Researcher: The target is a bacterial nucleoside 2-deoxyribosyltransferase: MKLYFAGPLFTTPERDWNAEVTAALRAAGHEVFLPQEQEPGQDGAGIFATDVGGIDWADGLVAIVDGADPDAGTCWEVGYTFGLKKWIVLVRTDMRALAGLAGDYNPMLSEAATIRIDVPAASTVQVIAMILGGLARIEAGSA

The starting nanobody, numbered sequentially, is: DVQLQASGGGSVQAGGSLRLSCVASQNLDNFVEMGWYRQVPGSQRERVALIGIRYPSYAGSVEGRFTISRDNAKNSIYLQMNNLKPEDSAVYYCRALGTTTYWGQGTQVTVSS

The predicted pose of the binder on its target:
């Protein structure tokens, strides 16, 4: 499937992790728009046009919603994708969910999702497997 | 592989108009976006106009004068360039963003005073 990868890309670990997950999804045969590959060298208007183009091109969105407050750009992209009637896979790996410090995310995110992958502190391999399983369910029409 | 064929360049006096065309070898919905970039010798290519499946975007220097459009039936994008200025003189390149970036051959636009 064609997918847009949404998530924070502000730190080296975030960008490295996003690239690792994207590479695995591509190896499994998915086409992935990864914003950090296309945004460098663009101004704000160019970034917006290209990222909106990515969501319009995609069949759906995979969103990383880790953090105390999920990234504002990611939240906007979830909302836009929902308005287009496209599938949304929400992913939470944030270990703070284990401590009971974070329940469900804001209802605007959790209720927009087709699939919620809530795997606090899961390994990258486990997260990839869960995303691939979710995408397979969507392709089969069972989600 | 992706082939992009640009055409419609030429010479025109300032205030004139030109229309560039770019034909892709694939359905345009296979691309995240297409667009036009331009380059003056000794400079980097600069964004002129982009178009995704739904929305166009323009560089500030061309907004209101240039219009980008797409025709899925012809696998083509177009750039209507009105009120041309000498500073619009450049080689114009068609670009498509798919799995990677694809570039067409340049087409020269020359605007004389």
């Amino acid at each position: 499937m064609k997918l847009y990868f949404a998530g924070p890309l502000f730190t080296t670990p975030e960008r490295d992790w996003n690239a690792e997950v994207t590479a695995a999804l591509r190896a499994a045969g998915h086409e992935v728009f990864l914003p950090q590959e296309q945004e460098p060298g663009q101004d704000g208007a160019g970034i917006f046009a290209t990222d909106v183009g990515g969501i319009d091109w995609a069949d759906g969105l995979v969103a990383i919603v880790d953090g105390a407050d999920p990234d504002a750009g990611t939240c906007w992209e979830v909302g836009y994708t929902f308005g287009l009637k496209k599938w949304i896979v929400l992913v939470r790996t944030d270990m703070r969910a284990l401590a009971g410090l974070a329940g469900d995310y804001n209802p605007m995110l959790s209720e927009a999702a087709t699939i919620r992958i809530d795997v606090p502190a899961a390994s990258t391999v486990q997260v990839i497997a869960m995303i691939l399983g979710g995408l397979a369910r969507i392709e089969a029409g069972s989600a | 592989d992706v082939q992009l064929q640009a055409s419609g360049g030429g010479s025109v006096q300032a205030g004139g108009s030109l229309r560039l065309s770019c034909v892709a070898s694939q359905n345009l919905d296979n691309f995240v976006e297409m667009g036009w970039y331009r380059q003056v010798p000794g400079s980097q290519r600069e964004r002129v106009a982009l178009i995704g499946i739904r929305y166009p975007s323009y560089a500030g220097s061309v907004e209101g004068r240039f219009t980008i459009s797409r025709d899925n039936a012809k696998n083509s994008i177009y750039l209507q360039m009105n009120n041309l200025k000498p500073e619009d003189s450049a080689v114009y390149y068609c670009r498509a963003l798919g799995t990677t970036t694809y570039w067409g051959q340049g087409t020269q636009v020359t605007v004389s005073s």

How does it sit?

Modeller: All structures and outcomes here are model predictions, plausible but never checked by measurement. The binder lies against a largely helical surface. In its CDR1, V32 nestles among target F33, G53 and W57, and E33 hydrogen-bonds to target T50. In CDR2, I53 meets target D56 and W57, R54 also meets D56, and Y55 covers target V52. CDR3's L97 rests on target Q38, while framework R47 forms a salt bridge with target D43.

Researcher: What does Y55S do in the binder's CDR2?

Modeller: It scores far below the starting design, our parent. Without the ring that covered target V52, the model cannot place the binder reliably. Serine probably offers too little surface for that nonpolar side chain.

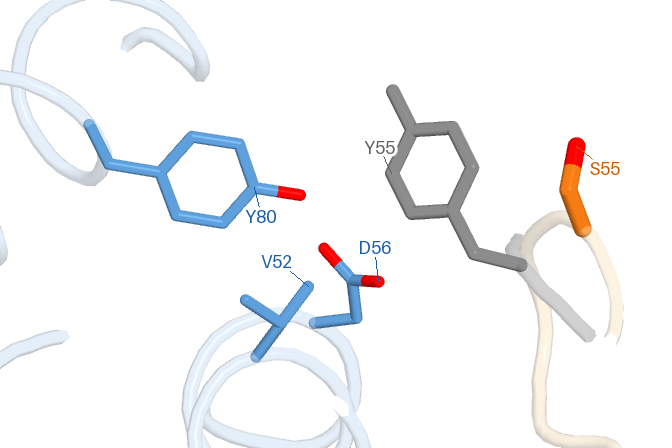
Y55S near target V52, D56 and Y80, with the old side chain gray, the new one orange and target residues blue. The close-ups each come from a single predicted structure, whose polar contacts are dashed; only those that persist from model to model count as bonds in the text.

Researcher: And Y55R/S57G/R95S/L97Y, across CDR2 and CDR3?

Modeller: That is computed to be strongly unfavorable, and no dependable pose emerges. It alters the binder's Y55 and L97 contacts, plus light touches from S57 to target A45 and A49 and from R95 to target Q38. Losing the tyrosine might suffice, but the mutations cannot be separated.

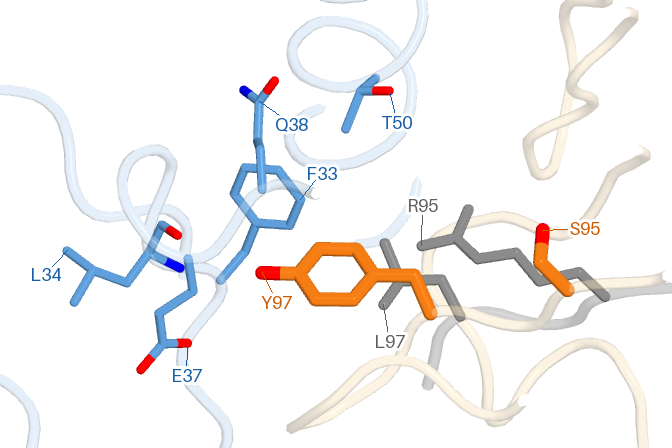
L97Y and R95S near target F33, E37, Q38 and T50.

Researcher: How does D29R/F31I/Y55L/L97A fare?

Modeller: Far below the parent, with the binder's placement uncertain. Binder D29 and F31 only skimmed target W57, so the likelier costs are trading the ring at 55 for leucine and shortening the side chain against target Q38.

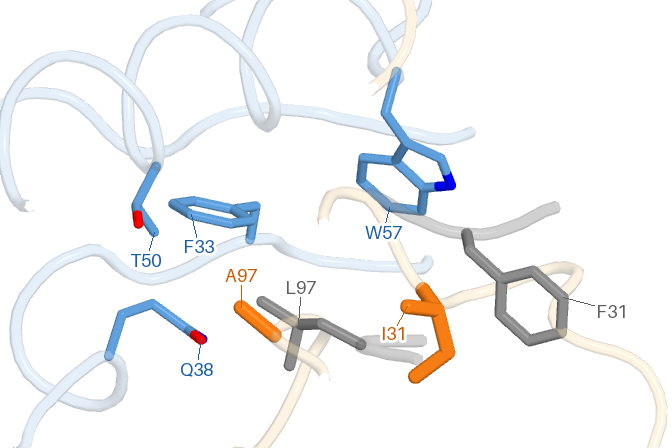
L97A and F31I near target F33, Q38, T50 and W57.

Researcher: What about R95P alone, in CDR3?

Modeller: It scores below the parent. The arginine merely brushed target Q38, and proline makes no lasting contact. Binder L97 also leaves Q38, and binder I53 leaves target W57. Proline's restricted backbone may disturb how the loop sits.

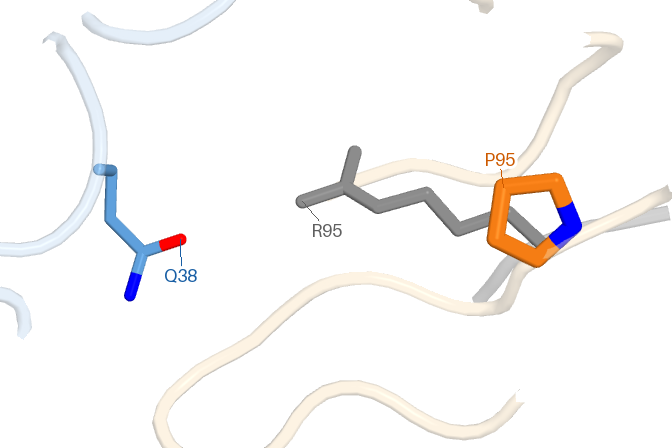
R95P beside target Q38.

Researcher: The next trial is N30F/F31M/I53N/Y55L.

Modeller: It is computed to be very unfavorable and yields no trustworthy complex. Binder N30 and F31 grazed target W57, while I53 and Y55 had firmer contacts. Putting polar asparagine beside that tryptophan and removing the tyrosine could both contribute.

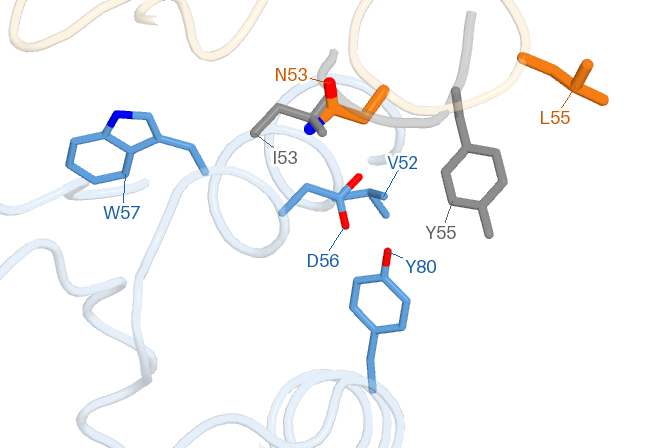
I53N and Y55L near target V52, D56, W57 and Y80.

Researcher: What happens with E33D in CDR1?

Modeller: The result is computed to be unfavorable. The binder's glutamate lay against target T50 and hydrogen-bonded to it. Aspartate keeps the charge but, being one carbon shorter, apparently cannot reach well enough to do either.

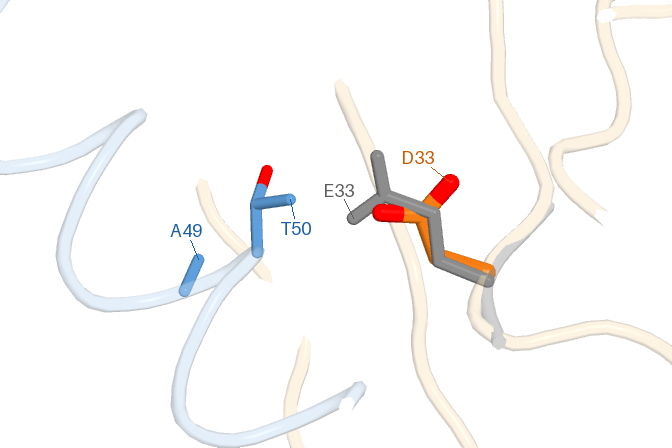
E33D near target A49 and T50.

Researcher: And P56A in CDR2?

Modeller: This one scores above the parent and replaces it. Neither residue holds a target contact, but neighboring binder Y55 now spreads onto target F48 and A49, while binder I53 loses target W57. Removing proline plausibly frees the loop to seat the tyrosine more fully.

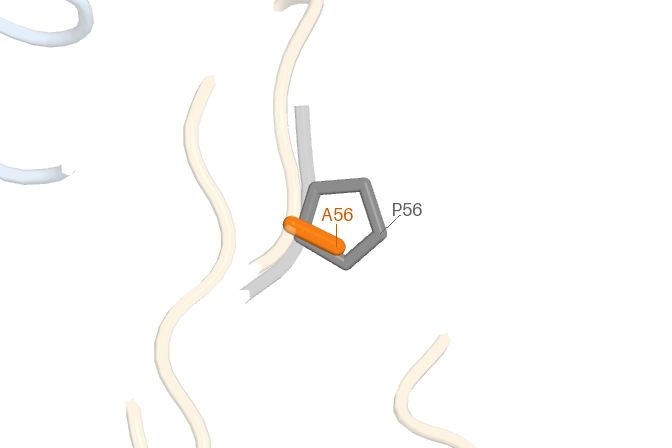
P56A, with no target residue close enough to be drawn.

Researcher: On that parent, what does N30D/F31L/V32L/E33D do?

Modeller: This CDR1 combination scores far lower, with no reliable pose. In the parent, binder N30's backbone hydrogen-bonds to target W57, and binder V32 fits among target F33, G53, G54 and W57. Leucine may fit differently there, and E33D was already unfavorable alone.

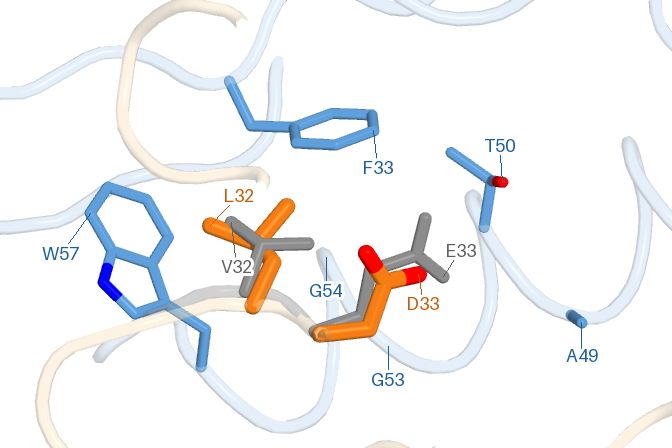
V32L and E33D near target F33, T50, G53, G54 and W57.

Researcher: How about N30R/Y55G/L97A/T99S?

Modeller: It is computed to be highly unfavorable, and the binder shifts. Its G55 abandons target F48, A49 and V52, and its A97 hardly reaches target Q38. Binder R30 keeps the backbone bond, S99 gains hydrogen bonds to target R26 and V32, and binder Y37 and R45 engage target E39. These polar gains seemingly cannot replace the lost packing.

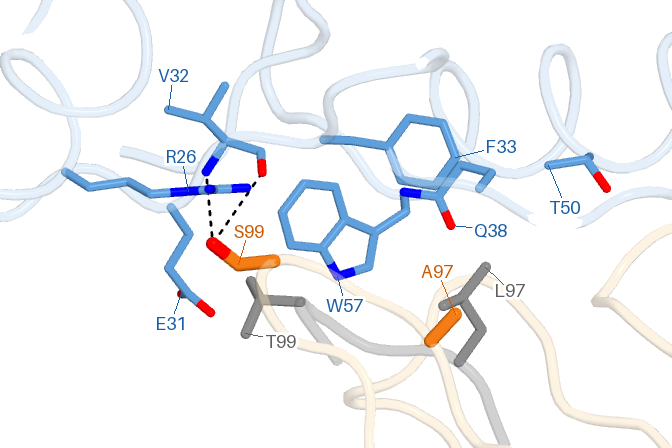
T99S and L97A near target R26, E31, V32 and Q38.

Researcher: What does E33Y give?

Modeller: A design scoring well below the parent, by a large margin. Tyrosine still leans on target T50, but that hydrogen bond disappears, as does the one from binder N30 to target W57. The bulky ring may nudge CDR1 out of place.

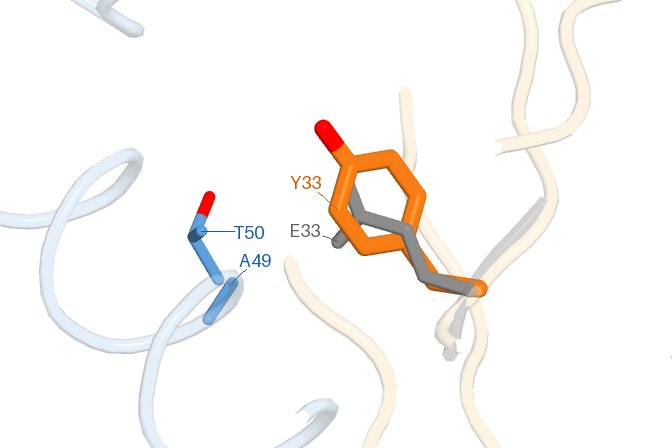
E33Y near target A49 and T50.

Researcher: And V32I/I53W/R95Y/T101H, spanning all three CDRs?

Modeller: It falls far below the parent. Binder I32 keeps valine's partners, W53 adds target W57, and H101 meets target Q38 and bonds to target E37's backbone. Binder Y95 makes no persistent contact, and N30's backbone bond goes. These contacts don't readily explain so large a drop.

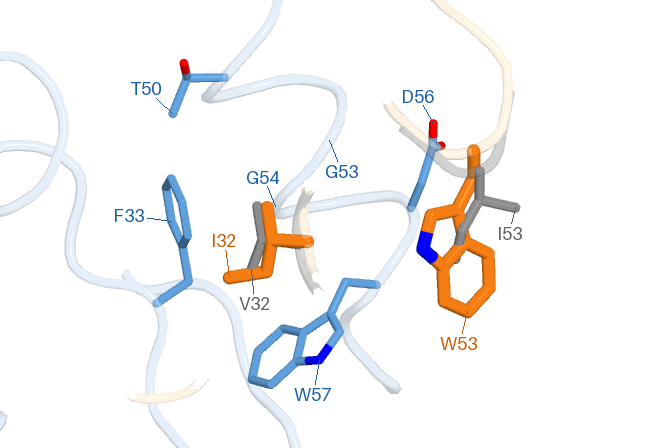
V32I and I53W near target F33, G53, G54, D56 and W57.

Researcher: What comes of V32Y/E33V in CDR1?

Modeller: The pair is computed to be favorable and is carried forward. Binder Y32 lies against target F33, Q38 and W57, giving two aromatic residues a ring to meet. Binder V33 only skims target A49, T50 and G53, and binder L50 gains A49. The T50 hydrogen bond goes, along with binder N30's bond and L97's packing. That T50 bond thus seems dispensable here, though neither mutation can take sole credit.

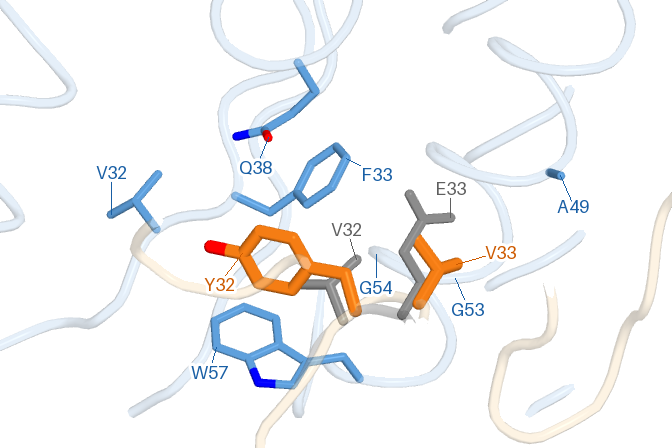
V32Y and E33V near target F33, Q38, A49, G53 and W57.

Researcher: From there, how does L50I/I53A/L97H/T99S do?

Modeller: It scores above the parent and becomes the new one. Binder I50 stays on target A49, and H97 hydrogen-bonds to target Q38, whose amide suits a polar partner. Binder A53 pulls back from target D56, perhaps making room for the new backbone bond from binder R54 to D56. Binder S99, like the threonine, has no regular contact. The gain belongs to the set.

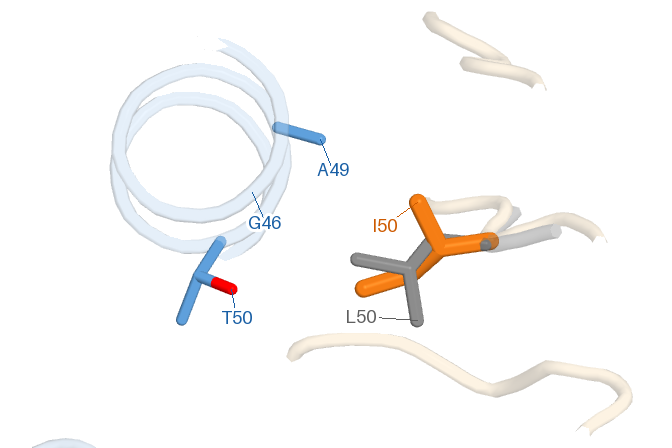
L50I near target G46, A49 and T50.

Researcher: What about V33S/Y55N?

Modeller: That is computed to be markedly unfavorable. Binder S33 loses valine's light contacts. Binder N55 keeps target V52 and hydrogen-bonds to target D56 and Y80, but gives up target F48 and A49. Binder R54 also loses its backbone bond and salt bridge to D56. The new polar contacts appear to be poor compensation.

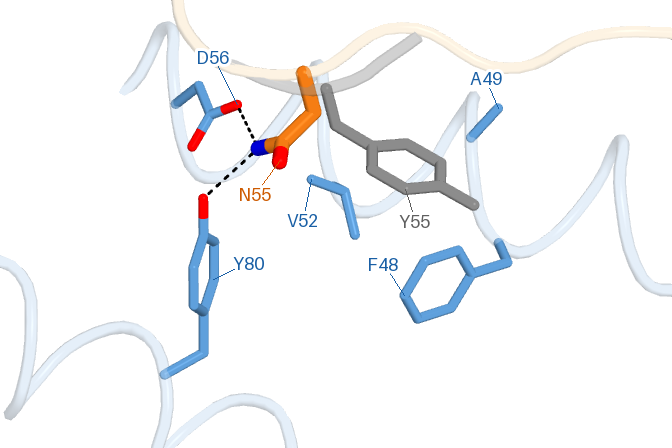
Y55N near target F48, A49, V52, D56 and Y80.

Researcher: And R54H/Y55T in CDR2?

Modeller: It scores below the parent. Binder H54 keeps the backbone bond, hydrogen-bonds to target D56 and Y80, and avoids arginine's like-charge approach to target K86. Binder A53 also settles against D56. However, the D56 salt bridge and the contact with target L84 vanish, and binder T55 covers only target V52. Either substitution could be responsible.

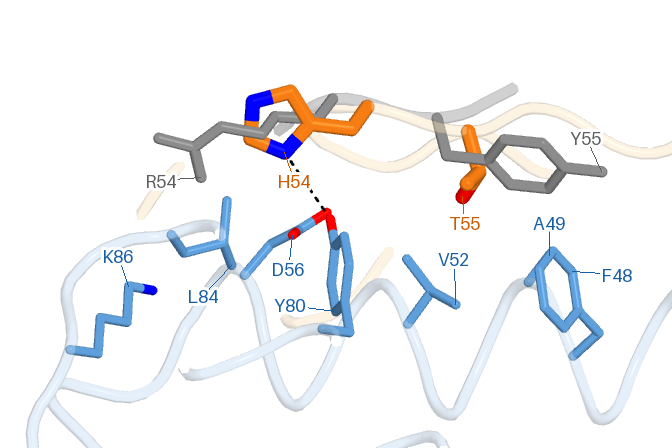
R54H and Y55T near target F48, A49, V52, D56, Y80, L84 and K86.

Researcher: Which design is best overall?

Modeller: The one carrying V32Y/E33V/L50I/I53A/P56A/L97H/T99S. It scores far above the start and has a confidently predicted interface: DVQLQASGGGSVQAGGSLRLSCVASQNLDNFYVMGWYRQVPGSQRERVAIIGARYASYAGSVEGRFTISRDNAKNSIYLQMNNLKPEDSAVYYCRAHGSTTYWGQGTQVTVSS

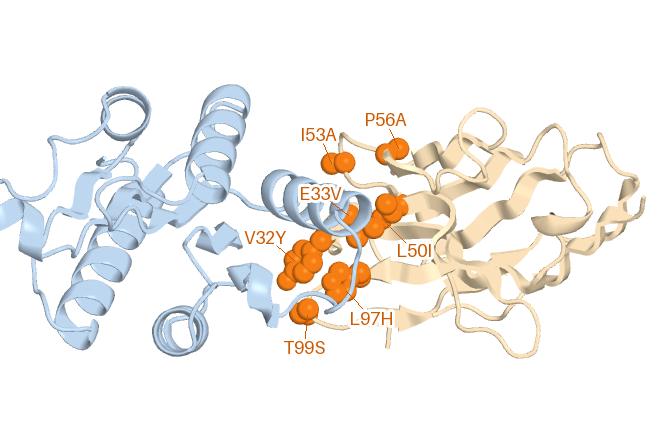
The final complex, with the target pale blue, the binder pale orange and side chains that differ from the start as orange spheres.

Researcher: What does this target want from a binder?

Modeller: The predictions favor two aromatic anchors: binder Y55 over target F48, A49 and V52, and binder Y32 against target F33, Q38, G54 and W57. Nonpolar binder I50 covers target A49, and alanine is preferred to proline at binder position 56.

Around these, the best design pairs binder arginines with target acids: R47 with D43, R54 with D56, and R95 with E39. Binder H97 supplies a hydrogen bond to target Q38.

The predictions argue against proline at binder position 95 and aspartate or tyrosine at 33, where valine is accepted alongside Y32. Above all, they favor keeping binder Y55, since every trial replacing it scores lower, even when new hydrogen bonds form.